# Substitutions in an antibody Fv against a bacterial thiamin transporter protein

The target was a protein from Gammaproteobacteria annotated as a thiamin transporter membrane protein, and the sequence may represent just one domain. The site was a mostly helical surface in its C-terminal half, mixing charged side chains, a hydrophobic patch and a loop with exposed backbone.

Target sequence: MKLYRALCLVAALLGSAVWTQTAQAAEDPALDSATASAVVEQTVNLNQATSAELQLLKGVGPKTAEAIIAWREQEGPFQDVEQLLAIKGIGEKTLQAIRDRLTL

Starting Fv: VH: EVQLVQSGAEVKKPGSSVKVSCKASGGILDNLHFSWVRQAPGQGLEWMGAIDLTRGTTNYAQKFQGRVTITADESTSTAYMELSSLRSEDTAVYYCARLNLEDQYLDYWGQGTLVTVSS VL: NFMLTQPHSVSESPGKTVTISCTRSSGSIDLSSVQWYQQRPGSAPTTVIYEDSKRPSGVPDRFSGSIDSSSNSASLTISGLKTEDEADYYCQSLTSKPYGAVFGGGTKLTVL

Structure prediction before any mutation:
């Protein structure tokens, strides 16, 4: 699960301040998993994502995900998310819906 | 209903510059994307460049990089194309066209502006 | 960097069918939409096909578009030819630059 690969902040300090931070860090396994899940679901790297990862984007089905991968293999890495508009199945409405979840 | 109205024909000397305007009317479109396409006499259509008014970014065909400047004024819904260092080969009809981003085609075309470059 | 190659001219009689080809030189024609524009003499181009096979409102259904993945080409087919169809026809696809376009060289259709 992507939840377990996300940002793991393990900080351990001694004393009450350490316990307060460690208590939040101890709650952080569940919170870190939720935070990691939220971060993973909010960001997808267009240049490295698999078909399955691309399909987590709303409006991106299997055919569109395969087209994105084929496009970057053909044209080289995306340098601008607006290049997605050149790909069949991705119009302005889809791009606006997913734009904030994309990284390069 | 949307119309693209271009500035009138121009006669220019080699080495000068021309600036063609393209005004969108029949509505104000906040996300207008203008493309400029030219056609030399008896020749085909040639994409020159485009401007994305939403982001203020431009992209130019390699052939025109360094000679073309595309700008826009969102408050007047007007795009501009300036071509510098004119040569006789630049004699052409210059079209502006709107890129429909959802359907990915040039859905409205201006009437064209003839630019004649002669000495 | 790619080219779209069209035949320079085609001709056919009224009532017949013509097909105009558009072959992409590199990269897959399947990944980006192909458009077709009609240009009558002295006029600006108008769209007859977009997204490979769709017609804008007002374009008669005797205009159709198709893709042949094996030949890496698109085709415009005009059936029931009319003399008013005599025009230049251009295919177009998008490039890797945002909003970049490549046009085919154009095909002059003569209806005799």
């Amino acid at each position: 699960m992507k939840l377990y690969r996300a940002l793991c902040l393990v900080a351990a300090l001694l004393g009450s301040a350490v316990w307060t931070q460690t208590a939040q860090a101890a709650e952080d396994p569940a919170l870190d998993s939720a935070t990691a899940s939220a971060v993973v679901e909010q960001t997808v790297n267009l240049n490295q994502a698999t078909s399955a990862e691309l399909q987590l984007l709303k409006g991106v089905g299997p055919k569109t995900a395969e087209a994105i991968i084929a496009w970057r293999e053909q044209e080289g890495p995306f340098q601008d998310v607006e290049q997605l508009l050149a790909i069949k199945g991705i119009g302005e409405k889809t791009l606006q819906a997913i734009r904030d979840r994309l990284t390069l | 209903e949307v119309q693209l109205v271009q500035s009138g024909a121009e006669v220019k000397k080699p080495g000068s510059s021309v600036k063609v305007s393209c005004k969108a009317s029949g509505g104000i479109l906040d996300n207008l994307h203008f493309s400029w396409v030219r056609q030399a006499p008896g020749q085909g259509l040639e994409w020159m460049g485009a401007i994305d008014l939403t982001r203020g970014t431009t992209n130019y065909a390699q052939k025109f990089q360094g000679r073309v400047t595309i700008t826009a004024d969102e408050s007047t819904s007007t795009a501009y194309m300036e071509l510098s260092s004119l040569r006789s080969e630049d004699t052409a009809v210059y079209y502006c066209a709107r890129l429909n981003l959802e359907d990915q085609y040039l859905d409205y075309w201006g009437q064209g502006t003839l630019v004649t470059v002669s000495s | 960097n790619f080219m779209l190659t069209q035949p320079h001219s085609v001709s056919e009689s009224p009532g017949k069918t013509v097909t105009i080809s558009c072959t992409r030189s590199s990269g897959s024609i399947d990944l980006s939409s192909v458009q077709w524009y009609q240009q009558r003499p002295g006029s600006a181009p108008t769209t007859v096909i977009y997204e490979d096979s769709k017609r804008p409102s007002g374009v008669p259904d005797r205009f159709s578009g198709s893709i042949d993945s094996s030949s890496n080409s698109a085709s415009l087919t005009i059936s029931g030819l009319k003399t008013e169809d005599e025009a230049d026809y251009y295919c177009q696809s998008l490039t890797s630059k945002p909003y970049g376009a490549v046009f085919g060289g154009g095909t002059k259709l003569t209806v005799l």

All structures and binding changes described here came from computational assessment of predicted interfaces, and none was measured. Numbering is sequential along each chain and follows no antibody scheme.

In the starting model, light-chain CDR-L1 lay across target A67, A70 and W71 and reached K88, while CDR-L3 extended from W71 to the stretch between D80 and A86. Heavy-chain CDR-H3 bonded to the target backbone between L85 and K93, and heavy-chain R55 paired with target E82. Each variant was built on the incumbent, the best design up to that point, and compared with it.

## Light-chain S32F and S33W

This CDR-L1 pair scored below the starting design, which remained the incumbent. Light-chain S32 had hydrogen-bonded to the backbone of target A86; phenylalanine instead rested against W71, E75 and A86. Light-chain W33 leaned on target K88, which serine had only grazed. Meanwhile, light-chain L31 gained target Q74 but lost A67, W71 and its backbone bond to K88, suggesting that the added bulk displaced a well-seated neighbour.

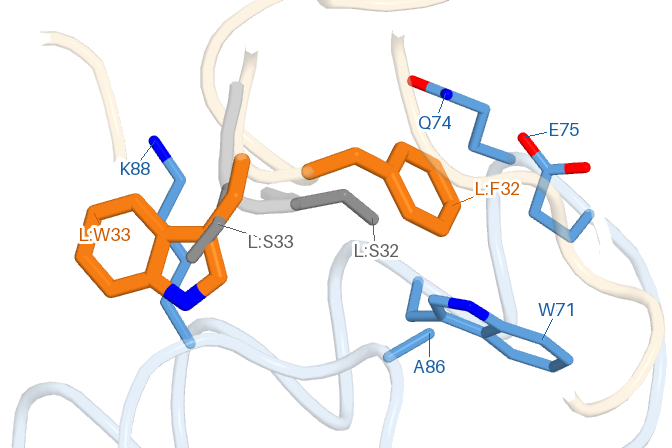
Light-chain S32F and S33W near target W71, E75, A86 and K88, with old side chains gray, new ones orange and target residues blue. In every panel, a dashed line is a polar contact in that particular model; a bond that most other predictions lack is treated as absent in the text.

## Light-chain S96W and Y99N

Predicted affinity fell with these CDR-L3 substitutions. Light-chain W96 kept serine's contacts with target W71, E75 and Q83. Light-chain N99, however, lost tyrosine's hydrogen bond to target E82 and its packing against E82 and L85, and adjacent P98 left target D80. The missing ring seemed the likelier cause, although the substitutions were not tested separately.

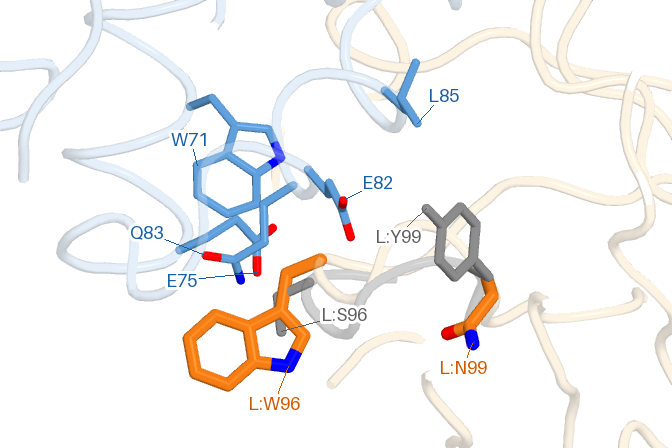
Light-chain S96W and Y99N with target W71, E75, E82, Q83 and L85.

## Light-chain L94V and S96T

The variant scored far below the incumbent. In CDR-L3, light-chain L94 had covered target A86, while S96 lay against target W71 and E75 and bonded through its backbone to Q83. Valine and threonine both branch next to the main chain and may have strained the loop, but the variant could not be placed reliably enough to tell.

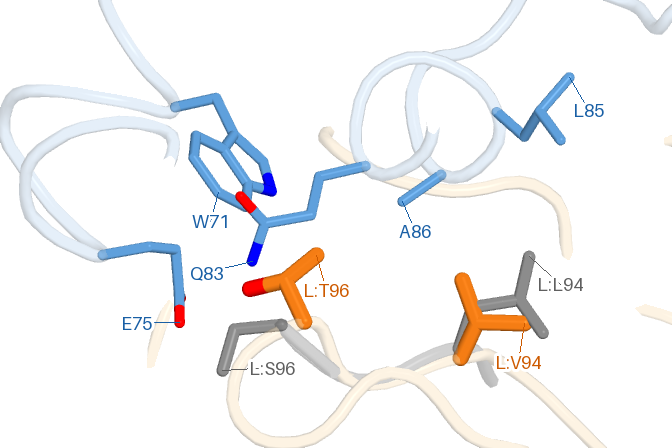
Light-chain L94V and S96T with target W71, E75, Q83 and A86.

## Light-chain K97I

With K97I, predicted affinity rose, and the variant became the incumbent. Neither lysine nor isoleucine at this CDR-L3 position touched the target consistently, so contacts did not explain the gain. An indirect effect on the flanking light-chain S96 and P98, both interface residues, was one possibility.

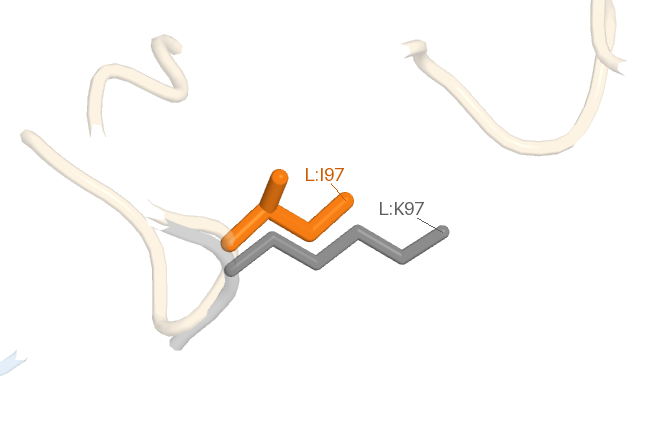
Light-chain K97I, with no target residue near enough to draw.

## Heavy-chain R55H and E102R

Together these substitutions made predicted affinity fall steeply. In CDR-H2, heavy-chain R55 had formed salt bridges with target E82 and E92; the shorter, mostly neutral histidine engaged target R99 instead. In CDR-H3, heavy-chain E102 had touched target G91 and accepted backbone hydrogen bonds from E92 and K93, whereas arginine found no lasting partner. Exposed amides at the start of a helix suit a carboxylate, so both changes plausibly spoiled the electrostatic fit. Heavy-chain L101 also left target E92, and light-chain Y99 lost its bond to E82.

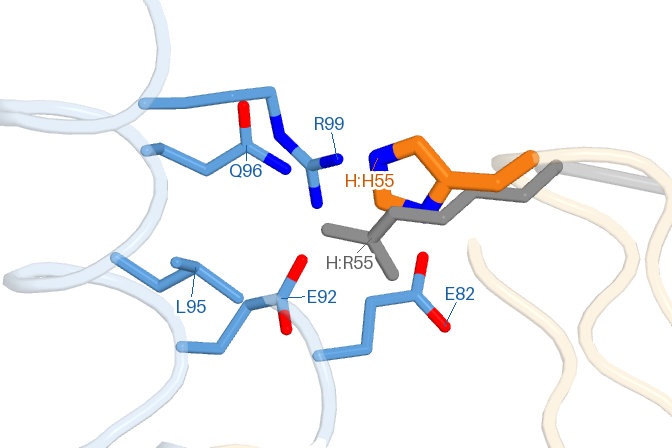
Heavy-chain R55H with target E82, E92, Q96 and R99.

## Heavy-chain T58A

T58A scored level with the incumbent and was not kept. This CDR-H2 position had no persistent target contact as threonine or alanine, so its hydroxyl appeared dispensable.

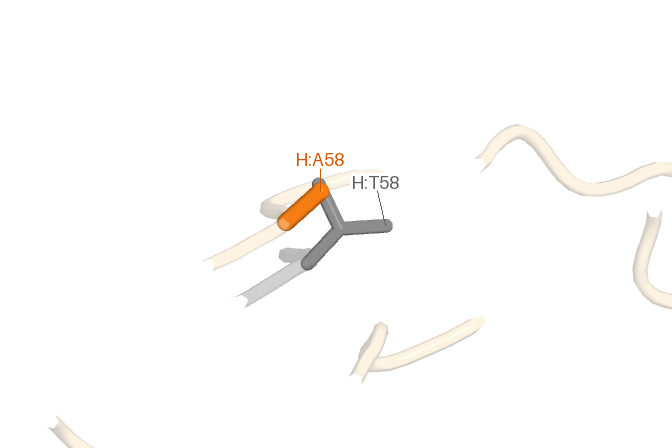
Heavy-chain T58A, with no target residue within drawing distance.

## Light-chain D30T and L31D

A large fall in predicted affinity followed this CDR-L1 pair. Both original residues had bonded through their backbones to target K88, and light-chain L31 had covered target A67, A70 and W71. The new complex was too uncertain to interpret, but putting a carboxylate on that hydrophobic patch would probably cost hydration without supplying a partner.

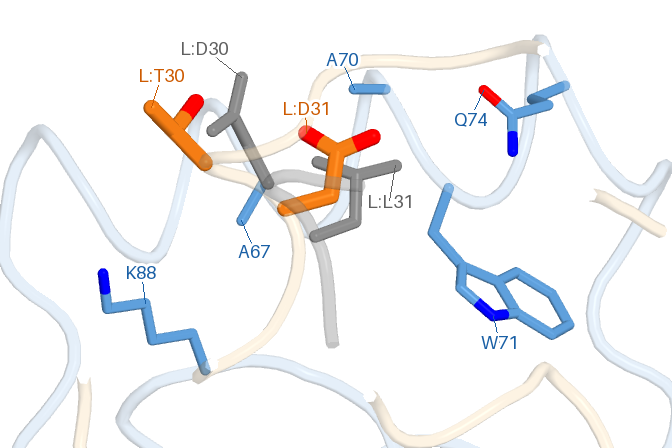
Light-chain D30T and L31D with target A67, A70, W71 and K88.

## Heavy-chain Q104I

Predicted affinity was essentially unchanged by Q104I, and the incumbent stood. The CDR-H3 glutamine's hydrogen bonds to the backbone of target L85 and I90 gave way to packing against G91. Heavy-chain L101 gained a backbone bond to target E92, while heavy-chain E102 lost its own bond there and its contact with G91. These and other shifts seemed to cancel.

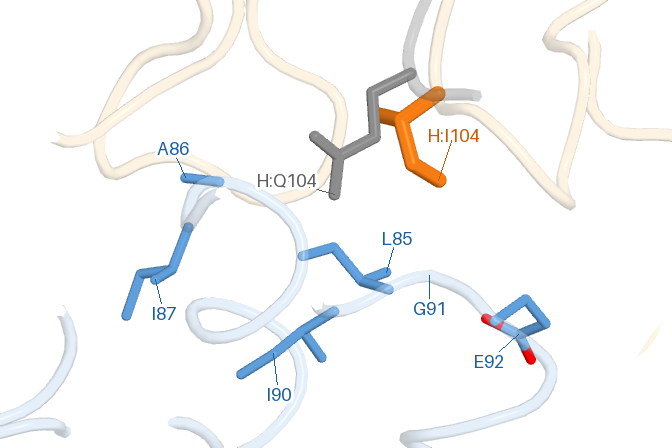
Heavy-chain Q104I with target L85, I90, G91 and E92.

## Light-chain L31Y and S32D

This variant scored far below the incumbent, and its binding geometry was unresolved. In CDR-L1, tyrosine may have been too large for leucine's seat on target A67, A70 and W71. Aspartate, normally unable to donate a hydrogen bond, may also have been a poor replacement for serine beside the backbone of target A86.

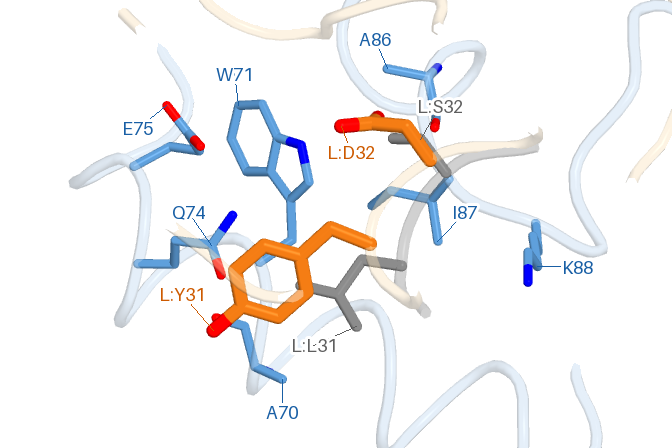
Light-chain L31Y and S32D, laid onto the earlier design's pose, with target A70, W71, A86 and K88.

## Light-chain G27L and S32W

Predicted affinity fell sharply with this CDR-L1 pair. Light-chain L27 pressed against target Q74, which glycine had scarcely reached, and light-chain W32 met target W71, A86 and I87. Gone were serine's bond to the A86 backbone and the salt bridge from light-chain R24 to target E75. Extra packing apparently could not compensate for disturbing the loop's polar contacts.

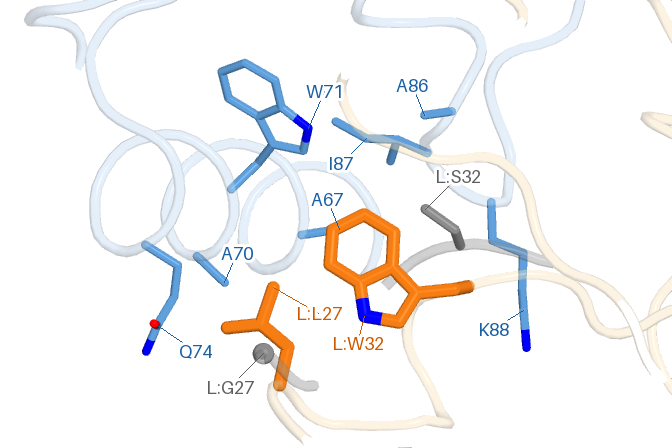
Light-chain G27L and S32W with target W71, Q74, A86 and I87.

## Heavy-chain H33V and light-chain D30E

The pair scored above the incumbent and was carried forward with light-chain K97I. Heavy-chain position 33, in CDR-H1, had no stable target contact before or after. Light-chain E30 kept the bond to target K88, made through its main chain, and light-chain Y99 lost its hydrogen bond to target E82. The contacts offered no explanation for the gain, and neither substitution could be credited alone.

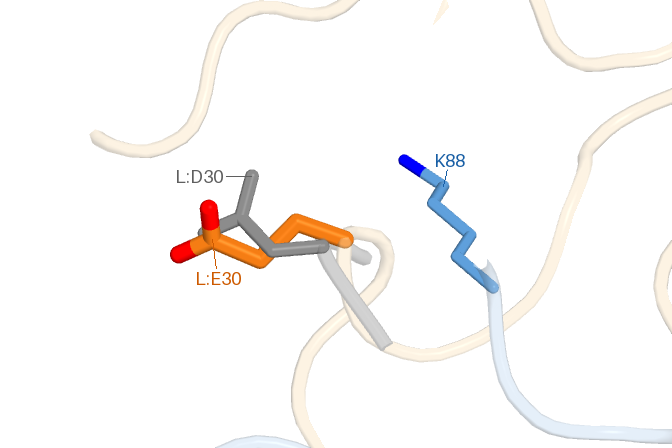
Light-chain D30E beside target K88.

## Light-chain S96R

S96R left predicted affinity about where it was and was not retained. Arginine preserved this CDR-L3 position's contacts with target W71, E75 and Q83, adding hydrogen bonds to Q79 and the backbone of E75 and P77. Those bonds may only have repaid the cost of ordering and partly dehydrating a long, charged side chain.

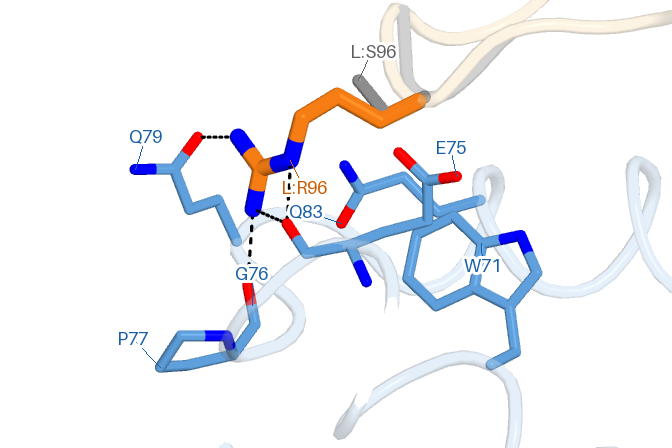
Light-chain S96R with target W71, E75, P77, Q79 and Q83.

## Light-chain S32D and D52W

These substitutions scored far below the incumbent. They removed the CDR-L1 hydroxyl that had bonded to target A86 and the CDR-L2 carboxylate that had paired with target K88. No dependable complex emerged. S32D had now appeared in two large falls, which made it suspect without isolating it.

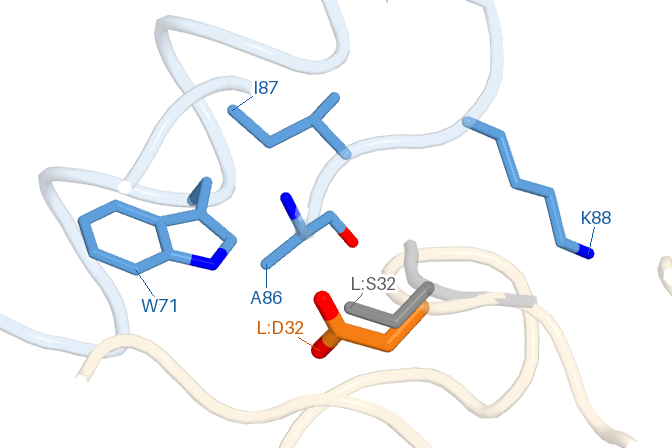
Light-chain S32D, laid onto the earlier design's pose, with target W71, A86, I87 and K88.

## Heavy-chain D52N and light-chain A101S

Predicted affinity rose, and both substitutions entered the incumbent. Heavy-chain D52, in CDR-H2, had lacked a regular contact, and asparagine just brushed target E82. Light-chain position 101, in CDR-L3, stayed off the interface. Elsewhere, heavy-chain L101 and Q104 gained bonds to the backbone of target E92 and L85 respectively, and heavy-chain R55 shifted its packing from target E82 to R99. Removing a negative charge near E82 may have eased repulsion, though the serine could also have contributed.

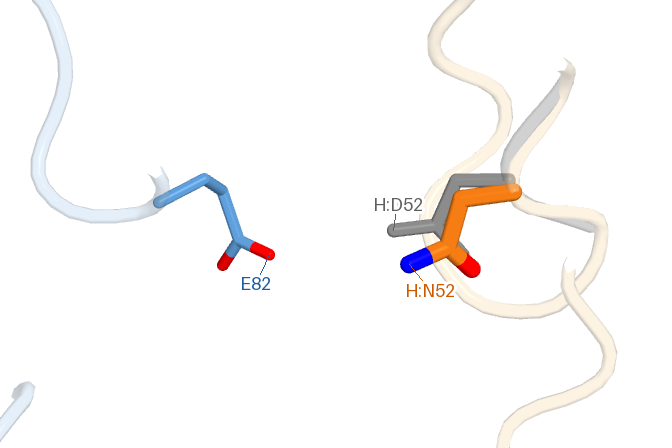
Heavy-chain D52N beside target E82.

## Light-chain S33R and D52E

The variant scored below the incumbent. In CDR-L2, light-chain E52 maintained the salt bridge to target K88. In CDR-L1, where serine had only skimmed K88, light-chain R33 lay against target A86 and K88 and bonded to the backbone of L85, A86 and I90. Heavy-chain Q104 lost its bonds to target L85, I87 and I90, as though arginine had taken its place. Since Q104I had been tolerated, crowding or burial of charge seemed a better explanation than those lost bonds alone.

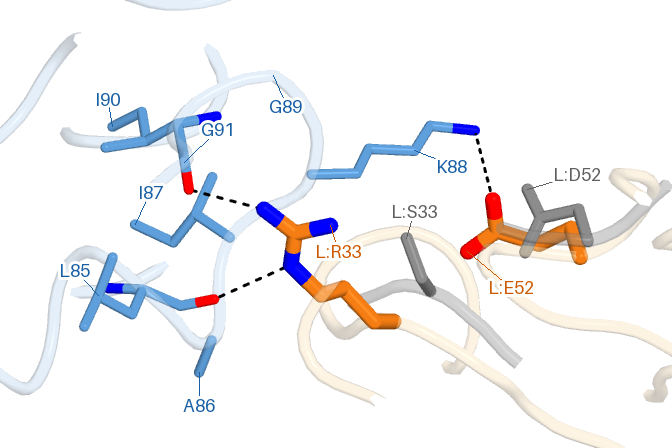
Light-chain S33R and D52E with target L85, A86, K88 and I90.

## Heavy-chain N31S and Q104K

This pair scored on a par with the incumbent and was not adopted. In CDR-H1, serine kept only a glancing contact with target E92, where asparagine had packed. In CDR-H3, lysine reproduced glutamine's bonds to the backbone of target L85, I87 and I90 and added packing against L85, consistent with carbonyls that could accept either donor.

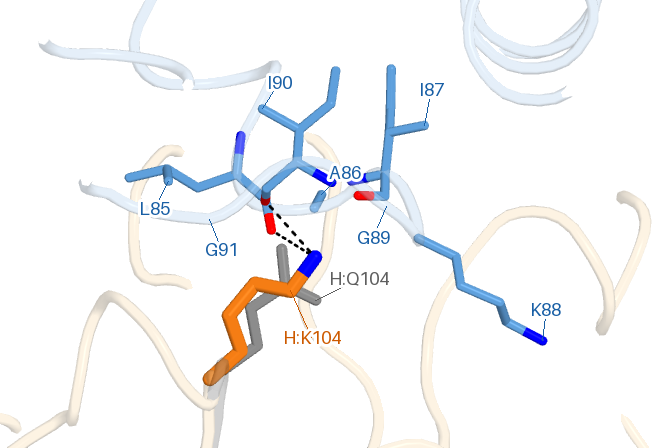
Heavy-chain Q104K with target L85, I87 and I90.

## The resulting Fv

The best design carried heavy-chain H33V and D52N with light-chain D30E, K97I and A101S. It scored far above the start, and its interface was predicted with confidence.

Final Fv: VH: EVQLVQSGAEVKKPGSSVKVSCKASGGILDNLVFSWVRQAPGQGLEWMGAINLTRGTTNYAQKFQGRVTITADESTSTAYMELSSLRSEDTAVYYCARLNLEDQYLDYWGQGTLVTVSS VL: NFMLTQPHSVSESPGKTVTISCTRSSGSIELSSVQWYQQRPGSAPTTVIYEDSKRPSGVPDRFSGSIDSSSNSASLTISGLKTEDEADYYCQSLTSIPYGSVFGGGTKLTVL

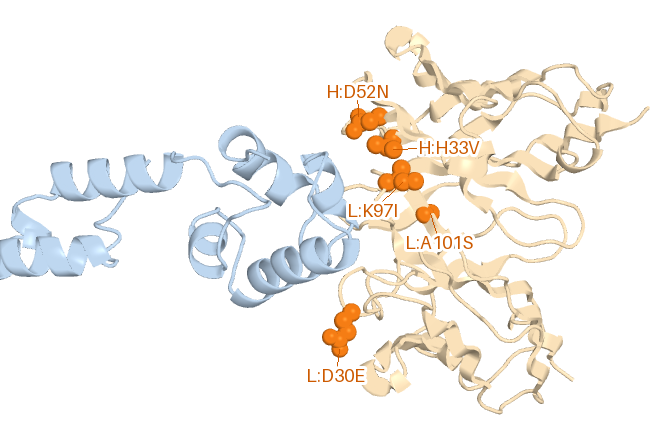
The whole final complex, with the target pale blue, the binder pale orange and side chains that differ from the start as orange spheres.

## What the target asked of a binder

On the light-chain side, the predictions favored leucine at position 31 over target A67, A70 and W71, a small hydrogen-bond donor at 32 beside target A86, and an acid at 52 opposite target K88. In CDR-L3 they favored leucine at 94 on target A86 and tyrosine at 99 against target E82, while position 96 accepted serine or arginine.

On the heavy-chain side, they favored arginine at 55 opposite target E82 and glutamate at 102 against the backbone of target E92 and K93. Position 104 was permissive, taking glutamine, isoleucine or lysine. Most of these preferences were inferred from paired substitutions.

The predicted gains came from changes around the main contacts, including removal of a negative charge near target E82. The predictions argued against bulky residues at light-chain 32 and 33, aspartate at light-chain 31 or 32, and giving up the charges that complemented the target, even where the replacement made new contacts.